Q: The target is a SufE family protein from Planctomycetota: MSGQLTQRIDDLAAEFAELEPRERLELLLEFSEKLPPLPPEFAEQRDQQLGRVQECQTPVYLWTDLVDGRVRIVADVAPEAPTVKGFVSILVELFSGVSPDEVLTAPGDLVQRFGLVDALGMVRMRGLQAIAHHIRRKVAAQMST

The starting antibody Fv, numbered sequentially along each chain, is: VH: QVQLQESGPGLVKPSETLSLTCTVSGFSFYFYSDHWVRQAPGKGLEWLGVISYLGRTNYNTPFTSRLTISVDTSKNQFSLKLSSVTAADTAVYYCARHLVRPFAHWGQGTLVTVSS VL: EIVLTQSPDFQSVTPKEKVTITCRASQSSSNRLHWYQQKPDQSPKLLIKHASKLLSGIPSRFSGSGSGTDFTLTINSLEAEDAATYYCQQSLLFSSTFGQGTKLEIK

The two are predicted to dock like this:
Amino acid sequence: MSGQLTQRIDDLAAEFAELEPRERLELLLEFSEKLPPLPPEFAEQRDQQLGRVQECQTPVYLWTDLVDGRVRIVADVAPEAPTVKGFVSILVELFSGVSPDEVLTAPGDLVQRFGLVDALGMVRMRGLQAIAHHIRRKVAAQMST
Amino acid sequence: QVQLQESGPGLVKPSETLSLTCTVSGFSFYFYSDHWVRQAPGKGLEWLGVISYLGRTNYNTPFTSRLTISVDTSKNQFSLKLSSVTAADTAVYYCARHLVRPFAHWGQGTLVTVSS
Amino acid sequence: EIVLTQSPDFQSVTPKEKVTITCRASQSSSNRLHWYQQKPDQSPKLLIKHASKLLSGIPSRFSGSGSGTDFTLTINSLEAEDAATYYCQQSLLFSSTFGQGTKLEIK
């Protein structure tokens, strides 16, 4: 059913909107604890710099593919970058198990929708949005195979 | 309308494993955190632990060696196993779901008695 | 780890009077402090979120205040139905703790 991912995004945005901007950053940092640890089979690839999101100065590794027609995301983010790790955790929870079409039609302005620009500033906002764009680009590439 | 319901045996023998399931209805199982809380007769609320949608857990320190929380997203269920129970584990067990704020949705609670 | 200490543990109160319950956190709670009401044989019911935000459907005689380490739940004109045990809670996304509770009884 199209639009379910958009509804999840809107629900999360409403949760952030209940908080003041400084508290939103604290919530983002709490999401970093929910990101699953990197499975061992991906650790060697990370050590070889495979999966690296080149657009992001922070070391972010993403593996995005389709499993049984649904999006799968495996991620690793340096523990020294908890803001980035928190946002990646949100992306993994939002996009995992959804259809590729939903990911590709989802809003692209998630950092703004979550009201995080004031807490992060424009440079960090652009970096986080590049991660979301990277996921969408990988999903699009997988559909053309 | 969100509803949570605990289910499982109401009587468990000492040294065995207490096992409960929480069934959730009324909304999707995405990005929420699911919690277990208990209350011994005449006592206060005690947080046991949490599980995320993707299976990440965090347990209250006294329970880390005995507690397992799991999730089955296909059935919209999450579960509690507490091993090696004693009479001190007799309590009403509550499940609760939280989106990003305090526990707004609680189950009705189920009494589990640990007795021979 | 944060410890929440409520005061008093117990209070016998007269209808229509003002009641104040306090919750002290061992470290700053950053407005992630919430208040619950629990009546006998019932699940806890959320009254106030984020220190001071009253939930829809909760009578306006309830209010919350405080920040940092010191928080207060106030019932401005007690009703008989307010006899219950009250808990403060710090709830983070991935952990939680409760105060020991405050029991209110009607004289």

A: Every structure and change in binding here is a prediction, not a measurement.

Q: The first trial makes two heavy replacements, Y to K at position 30 and R to N at position 101. Heavy Y30 hydrogen-bonds to target R8, and heavy R101 forms salt bridges with target E15 and E18. Is it true that binding would be unaffected?

A: No, predicted binding drops sharply, so the start remains the working design. No reliable pose emerges. Plausibly, lysine repels target R8 while asparagine gives up the attraction to the glutamates.

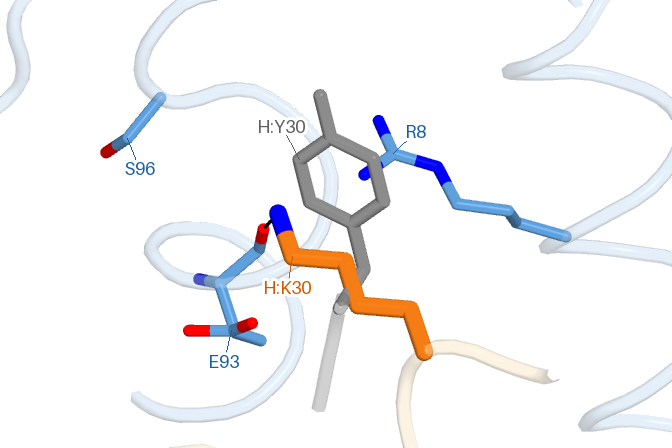
Heavy Y to K at position 30, with the old side chain gray, the new one orange, and target R8, E93 and S96 blue. Only one of the repeated predictions is pictured each time, with dashes for its possible hydrogen bonds; the text goes by what most predictions agree on, which may be fewer bonds.

Q: Next come heavy R to K at position 56 and light F to Y at position 94. Both old residues lie against target K34, and the arginine hydrogen-bonds to the target E33 backbone. Would skipping this pair mean missing a better binder?

A: No, skip it; predicted binding declines steeply. The pose is too uncertain to show why, though lysine keeps the charge without arginine's reach or its spread of hydrogen-bond donors.

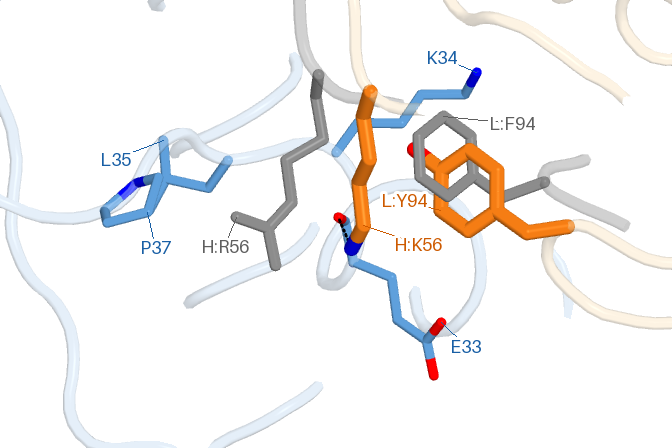
Heavy R to K at position 56 and light F to Y at position 94, with target E33, K34, L35 and P37.

Q: Consider heavy L to R at position 54 and light R to Y at position 32. Heavy L54 rests on target P36, V92 and E93, while light R32 forms a salt bridge with target E30. Would this improve the working design?

A: No, it is a large predicted setback, with no dependable pose. Putting a charge on a partly nonpolar patch could hurt, as could removing the salt bridge.

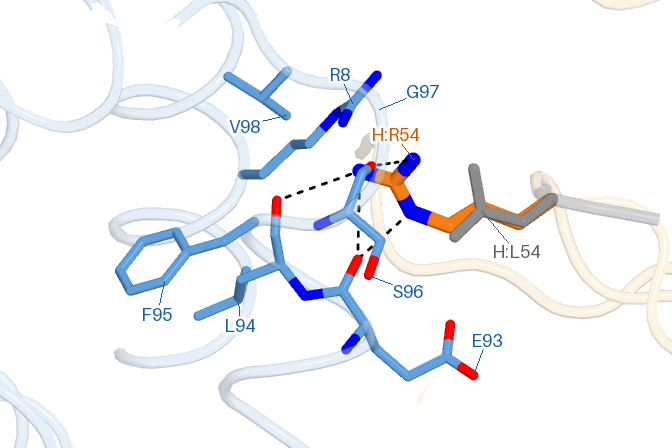
Heavy L to R at position 54, with the old binder laid onto the new pose, beside target R8 and E93 through V98.

Q: Take heavy Y to S at position 53 and light F to L at position 94. The tyrosine only grazes target E93 and S96, and the phenylalanine meets target K34. Does binding go down?

A: No, it is predicted to go up, and this becomes the working design. Heavy S53 hydrogen-bonds to target K34 and E93, and light L94 sits against target E33 and K34. A small hydroxyl side chain probably suits these charged neighbours better than a bulky ring, although either replacement could supply the gain.

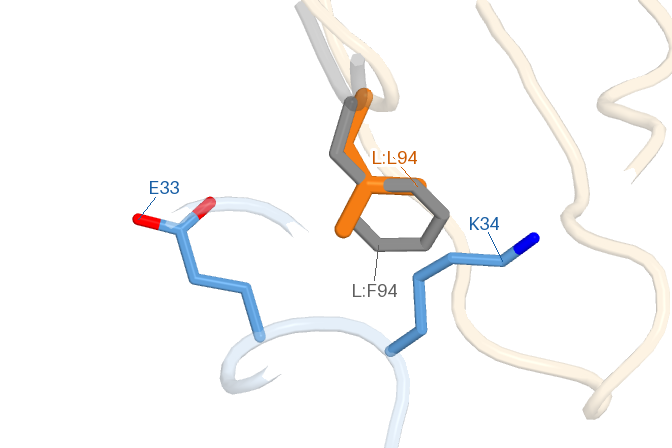
Light F to L at position 94, with target E33 and K34.

Q: Heavy F29 now touches target D11 and L12, and heavy F31 nestles among target L12, F31, I90, E93 and L94. Assess whether heavy F to L at position 29 with F to G at position 31 damages binding.

A: It doesn't; modelled binding is stable, and the working design stays. Heavy L29 has no lasting contact, and heavy G31 just brushes target E93. The contacts do not explain why losing so much packing costs so little.

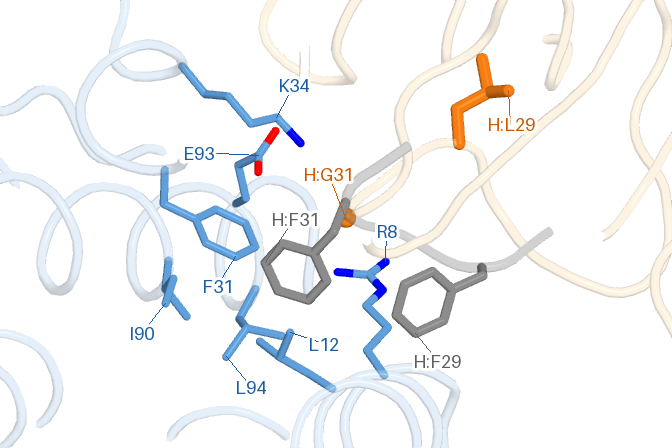
Heavy F to L at position 29 and F to G at position 31, with target L12, F31, I90, E93 and L94.

Q: Heavy R56 hydrogen-bonds to the backbone of target E33 and L35 and lies along target K34 through P37. Heavy L99 grazes target E15. True or false: heavy R to W at position 56 with L to G at position 99 would outperform the working design.

A: False, it is predicted to underperform badly. Tryptophan touches target K34 and P36 but makes neither backbone hydrogen bond, a likely cost. Glycine finds no stable contact and may also loosen its loop.

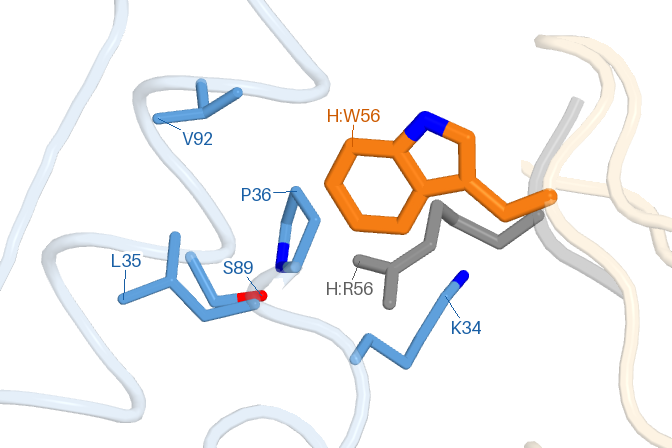
Heavy R to W at position 56, with the old binder laid onto the new pose, beside target K34, L35, P36 and V92.

Q: Now try heavy S to Y at position 53 and R to N at position 56. The serine bonds to target K34 and E93, the arginine to the target backbone. Is it true that binding would be unchanged?

A: No, it is expected to drop. Heavy Y53 only skims target R8, E93 and S96, and heavy N56 keeps just the bond to target E33. The serine's bonds are gone, and asparagine is probably too short to follow the target loop.

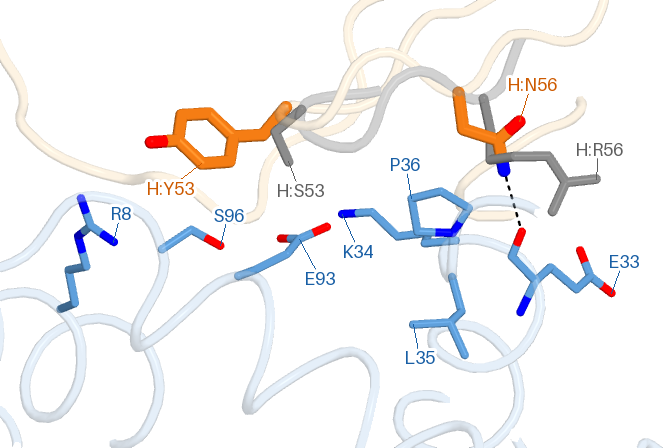
Heavy S to Y at position 53 and R to N at position 56, with target E33 through P36, E93 and S96.

Q: Next are heavy Y to T at position 30 and R to K at position 101. The tyrosine bonds to target R8, while the arginine now touches target L27 and pairs with target E30. Would I miss a better binder by leaving these out?

A: No, predicted binding is about the same, so neither is kept. Heavy T30 still bonds to target R8, and heavy K101 forms a salt bridge with target E18. Preserving the hydroxyl and the positive charge may be enough.

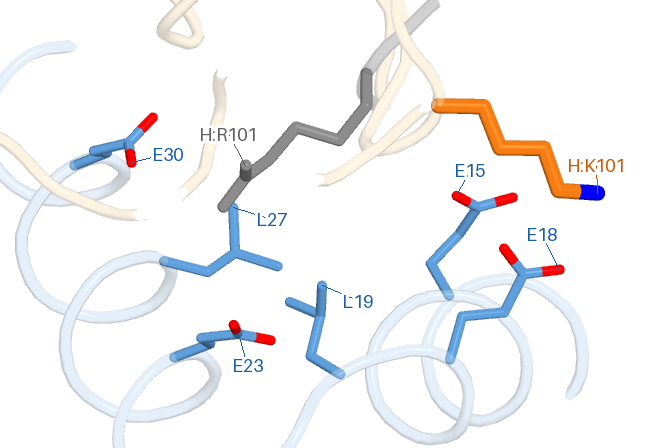
Heavy R to K at position 101, with target E15, E18, L27 and E30.

Q: What about heavy S to L at position 53 and L to D at position 99? Heavy S53 bonds to target K34 and E93, and heavy L99 hardly reaches target E15. Would switching be an improvement?

A: No, a predicted setback. Heavy L53 leans on target E93, but its side chain cannot hydrogen-bond. Heavy D99 holds no contact, and its negative charge may be unwelcome near the target's glutamates.

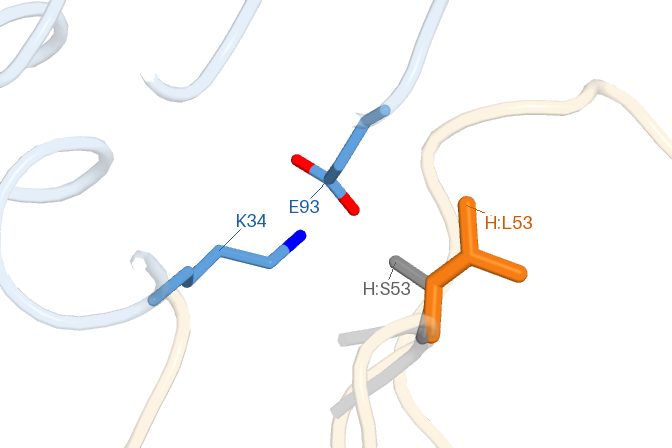
Heavy S to L at position 53, with target K34 and E93.

Q: Take heavy F to R at position 29 and light N to A at position 31. The phenylalanine rests on target D11 and L12, and the asparagine hydrogen-bonds to target E23. Does binding fall?

A: No, computed binding rises, and both replacements join the working design. Heavy R29 only brushes target E93, and light A31 target E23. Elsewhere, heavy Y32 gains a hydrogen bond to target E15 and heavy L99 settles against the same residue, so the benefit may be indirect.

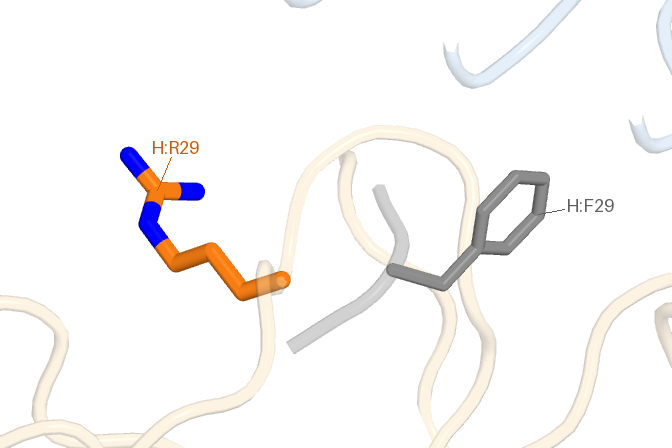
Heavy F to R at position 29, with the old binder laid onto the new pose and no target residue close enough to draw.

Q: Heavy H98 has no consistent target contact, while heavy L99 now touches target E15 and F31. Assess whether heavy H to S at position 98 with L to N at position 99 harms binding.

A: It doesn't; predicted binding improves, and both carry forward. Heavy S98 holds no contact, and heavy N99 grazes target E15. The pose shifts: heavy L54 reaches target V92 and the heavy Y32 backbone bonds to target K34, while heavy Y30 leaves target R8. The altered loop may let the antibody seat better.

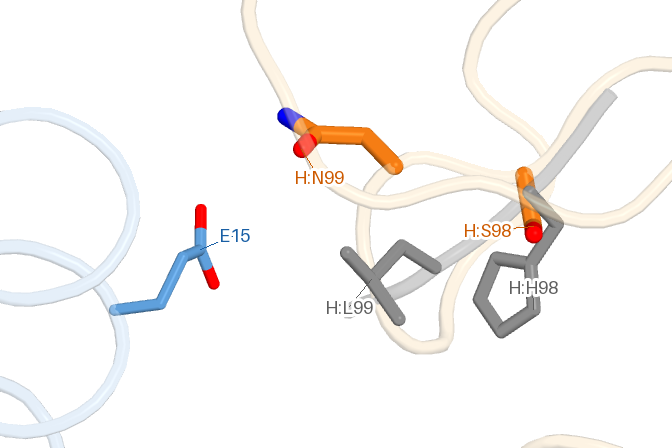
Heavy H to S at position 98 and L to N at position 99, with the old binder laid onto the new pose, beside target E15.

Q: Heavy R101 touches target L27 and forms a salt bridge with target E30. Light L93 lies against target L27, E30, F31 and K34. True or false: heavy R to I at position 101 with light L to F at position 93 would beat the working design.

A: False, modelled binding is far weaker. Heavy I101 still touches target L27 but loses the salt bridge, while light F93 keeps the leucine's partners. The missing charge is a likely cause, though crowding by the ring could contribute.

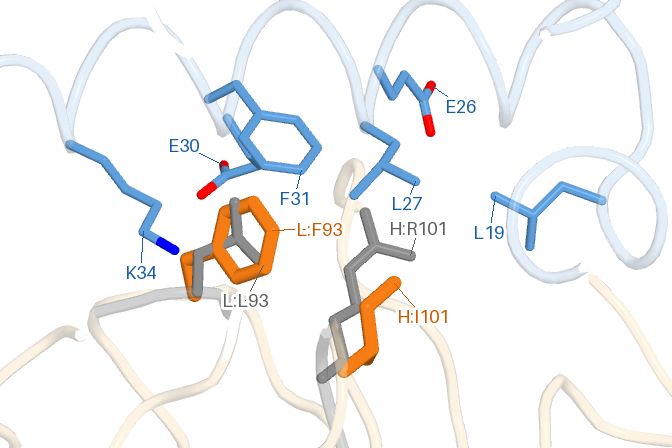
Heavy R to I at position 101 and light L to F at position 93, with target L27, E30, F31 and K34.

Q: Heavy R29 now rests on target Q7, and heavy S33 skims target K34. Is it true that heavy R to L at position 29 with S to N at position 33 would leave binding unaffected?

A: Yes, essentially unaffected in the prediction, so the working design stands. Heavy L29 loses contact, heavy N33 hydrogen-bonds to target K34, and heavy Y30 regains target R8. These changes may offset one another.

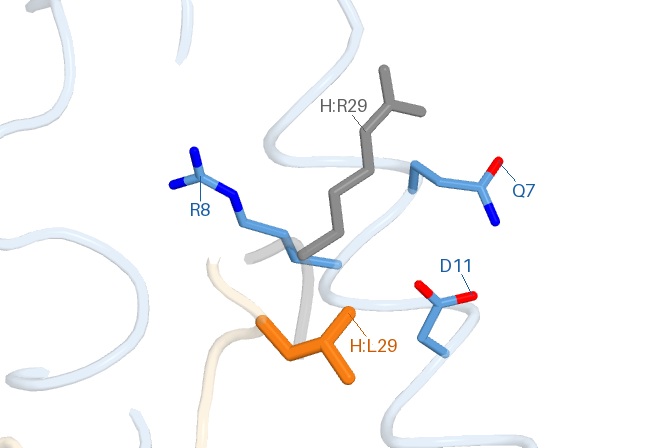
Heavy R to L at position 29, with target Q7, R8 and D11.

Q: Consider heavy Y to A at position 32 and light L to V at position 93. The tyrosine's backbone bonds to target K34 and E93, and the leucine covers target L27, E30, F31 and K34. Would dropping this variant cost me a better binder?

A: No, it is expected to bind about equally and is set aside. Heavy A32 only grazes those partners. Light V93 still touches target E30 and K34 and retains a backbone hydrogen bond to target E30, which may suffice.

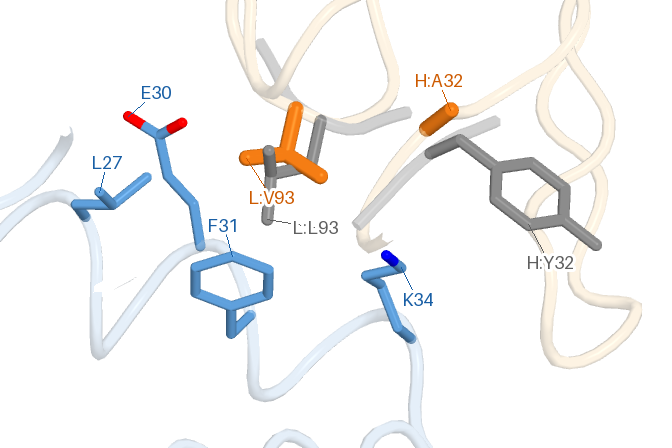
Heavy Y to A at position 32 and light L to V at position 93, with target L27, E30, F31 and K34.

Q: Heavy R56 still bonds to the backbone of target E33 and L35, and light K49, in the framework, forms salt bridges with target E15 and E18. Would heavy R to F at position 56 with light K to L at position 49 improve the working design?

A: No, it is a major predicted setback. Neither new residue stays in contact, probably because nonpolar side chains can supply neither the hydrogen bonds nor the charge.

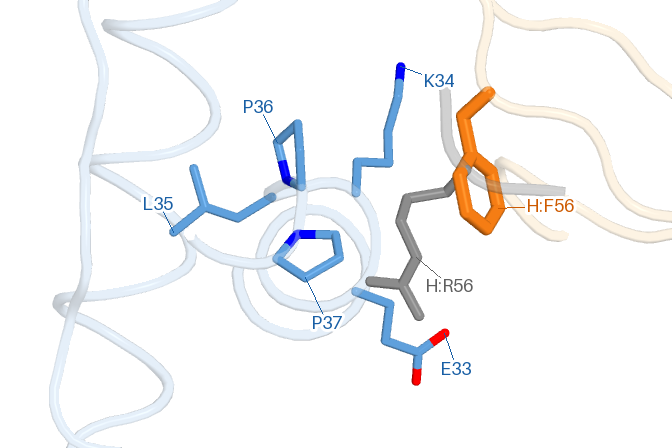
Heavy R to F at position 56, with target E33 through P37.

Q: Which design ranks best overall?

A: The working design from the eleventh trial, predicted to bind far better than the start. It carries heavy R29, S53, S98 and N99 with light A31 and L94: VH: QVQLQESGPGLVKPSETLSLTCTVSGFSRYFYSDHWVRQAPGKGLEWLGVISSLGRTNYNTPFTSRLTISVDTSKNQFSLKLSSVTAADTAVYYCARSNVRPFAHWGQGTLVTVSS VL: EIVLTQSPDFQSVTPKEKVTITCRASQSSSARLHWYQQKPDQSPKLLIKHASKLLSGIPSRFSGSGSGTDFTLTINSLEAEDAATYYCQQSLLLSSTFGQGTKLEIK

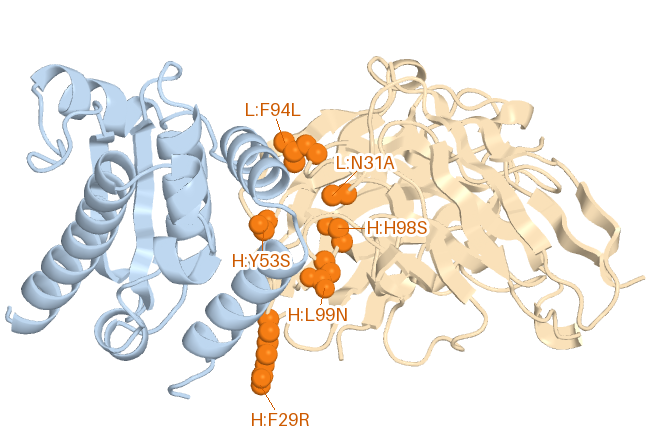
The whole final complex, with the target pale blue, the binder pale orange, and side chains that differ from the start as orange spheres.

Q: What does this target want from a binder?

A: Replacements come in pairs throughout, so individual roles are inferred. The predictions favor positive charges facing target E15, E18 and E30, supplied by light K49, light R32 and heavy R101, where lysine also appears acceptable. They favor arginine at heavy 56 to bond with the backbone of target E33 and L35, and a small polar residue at heavy 53 beside target E93. Aliphatic side chains suit heavy 54, against target P36 and V92, and light 93 and 94, along the target helix bearing E30 and K34.

Heavy F31 looks dispensable despite its packing, and heavy 29 tolerates varied side chains. The predictions argue against neutralizing the charges facing the glutamates, placing bulk at heavy 53, using glycine or aspartate at heavy 99, or replacing heavy R56, even with lysine.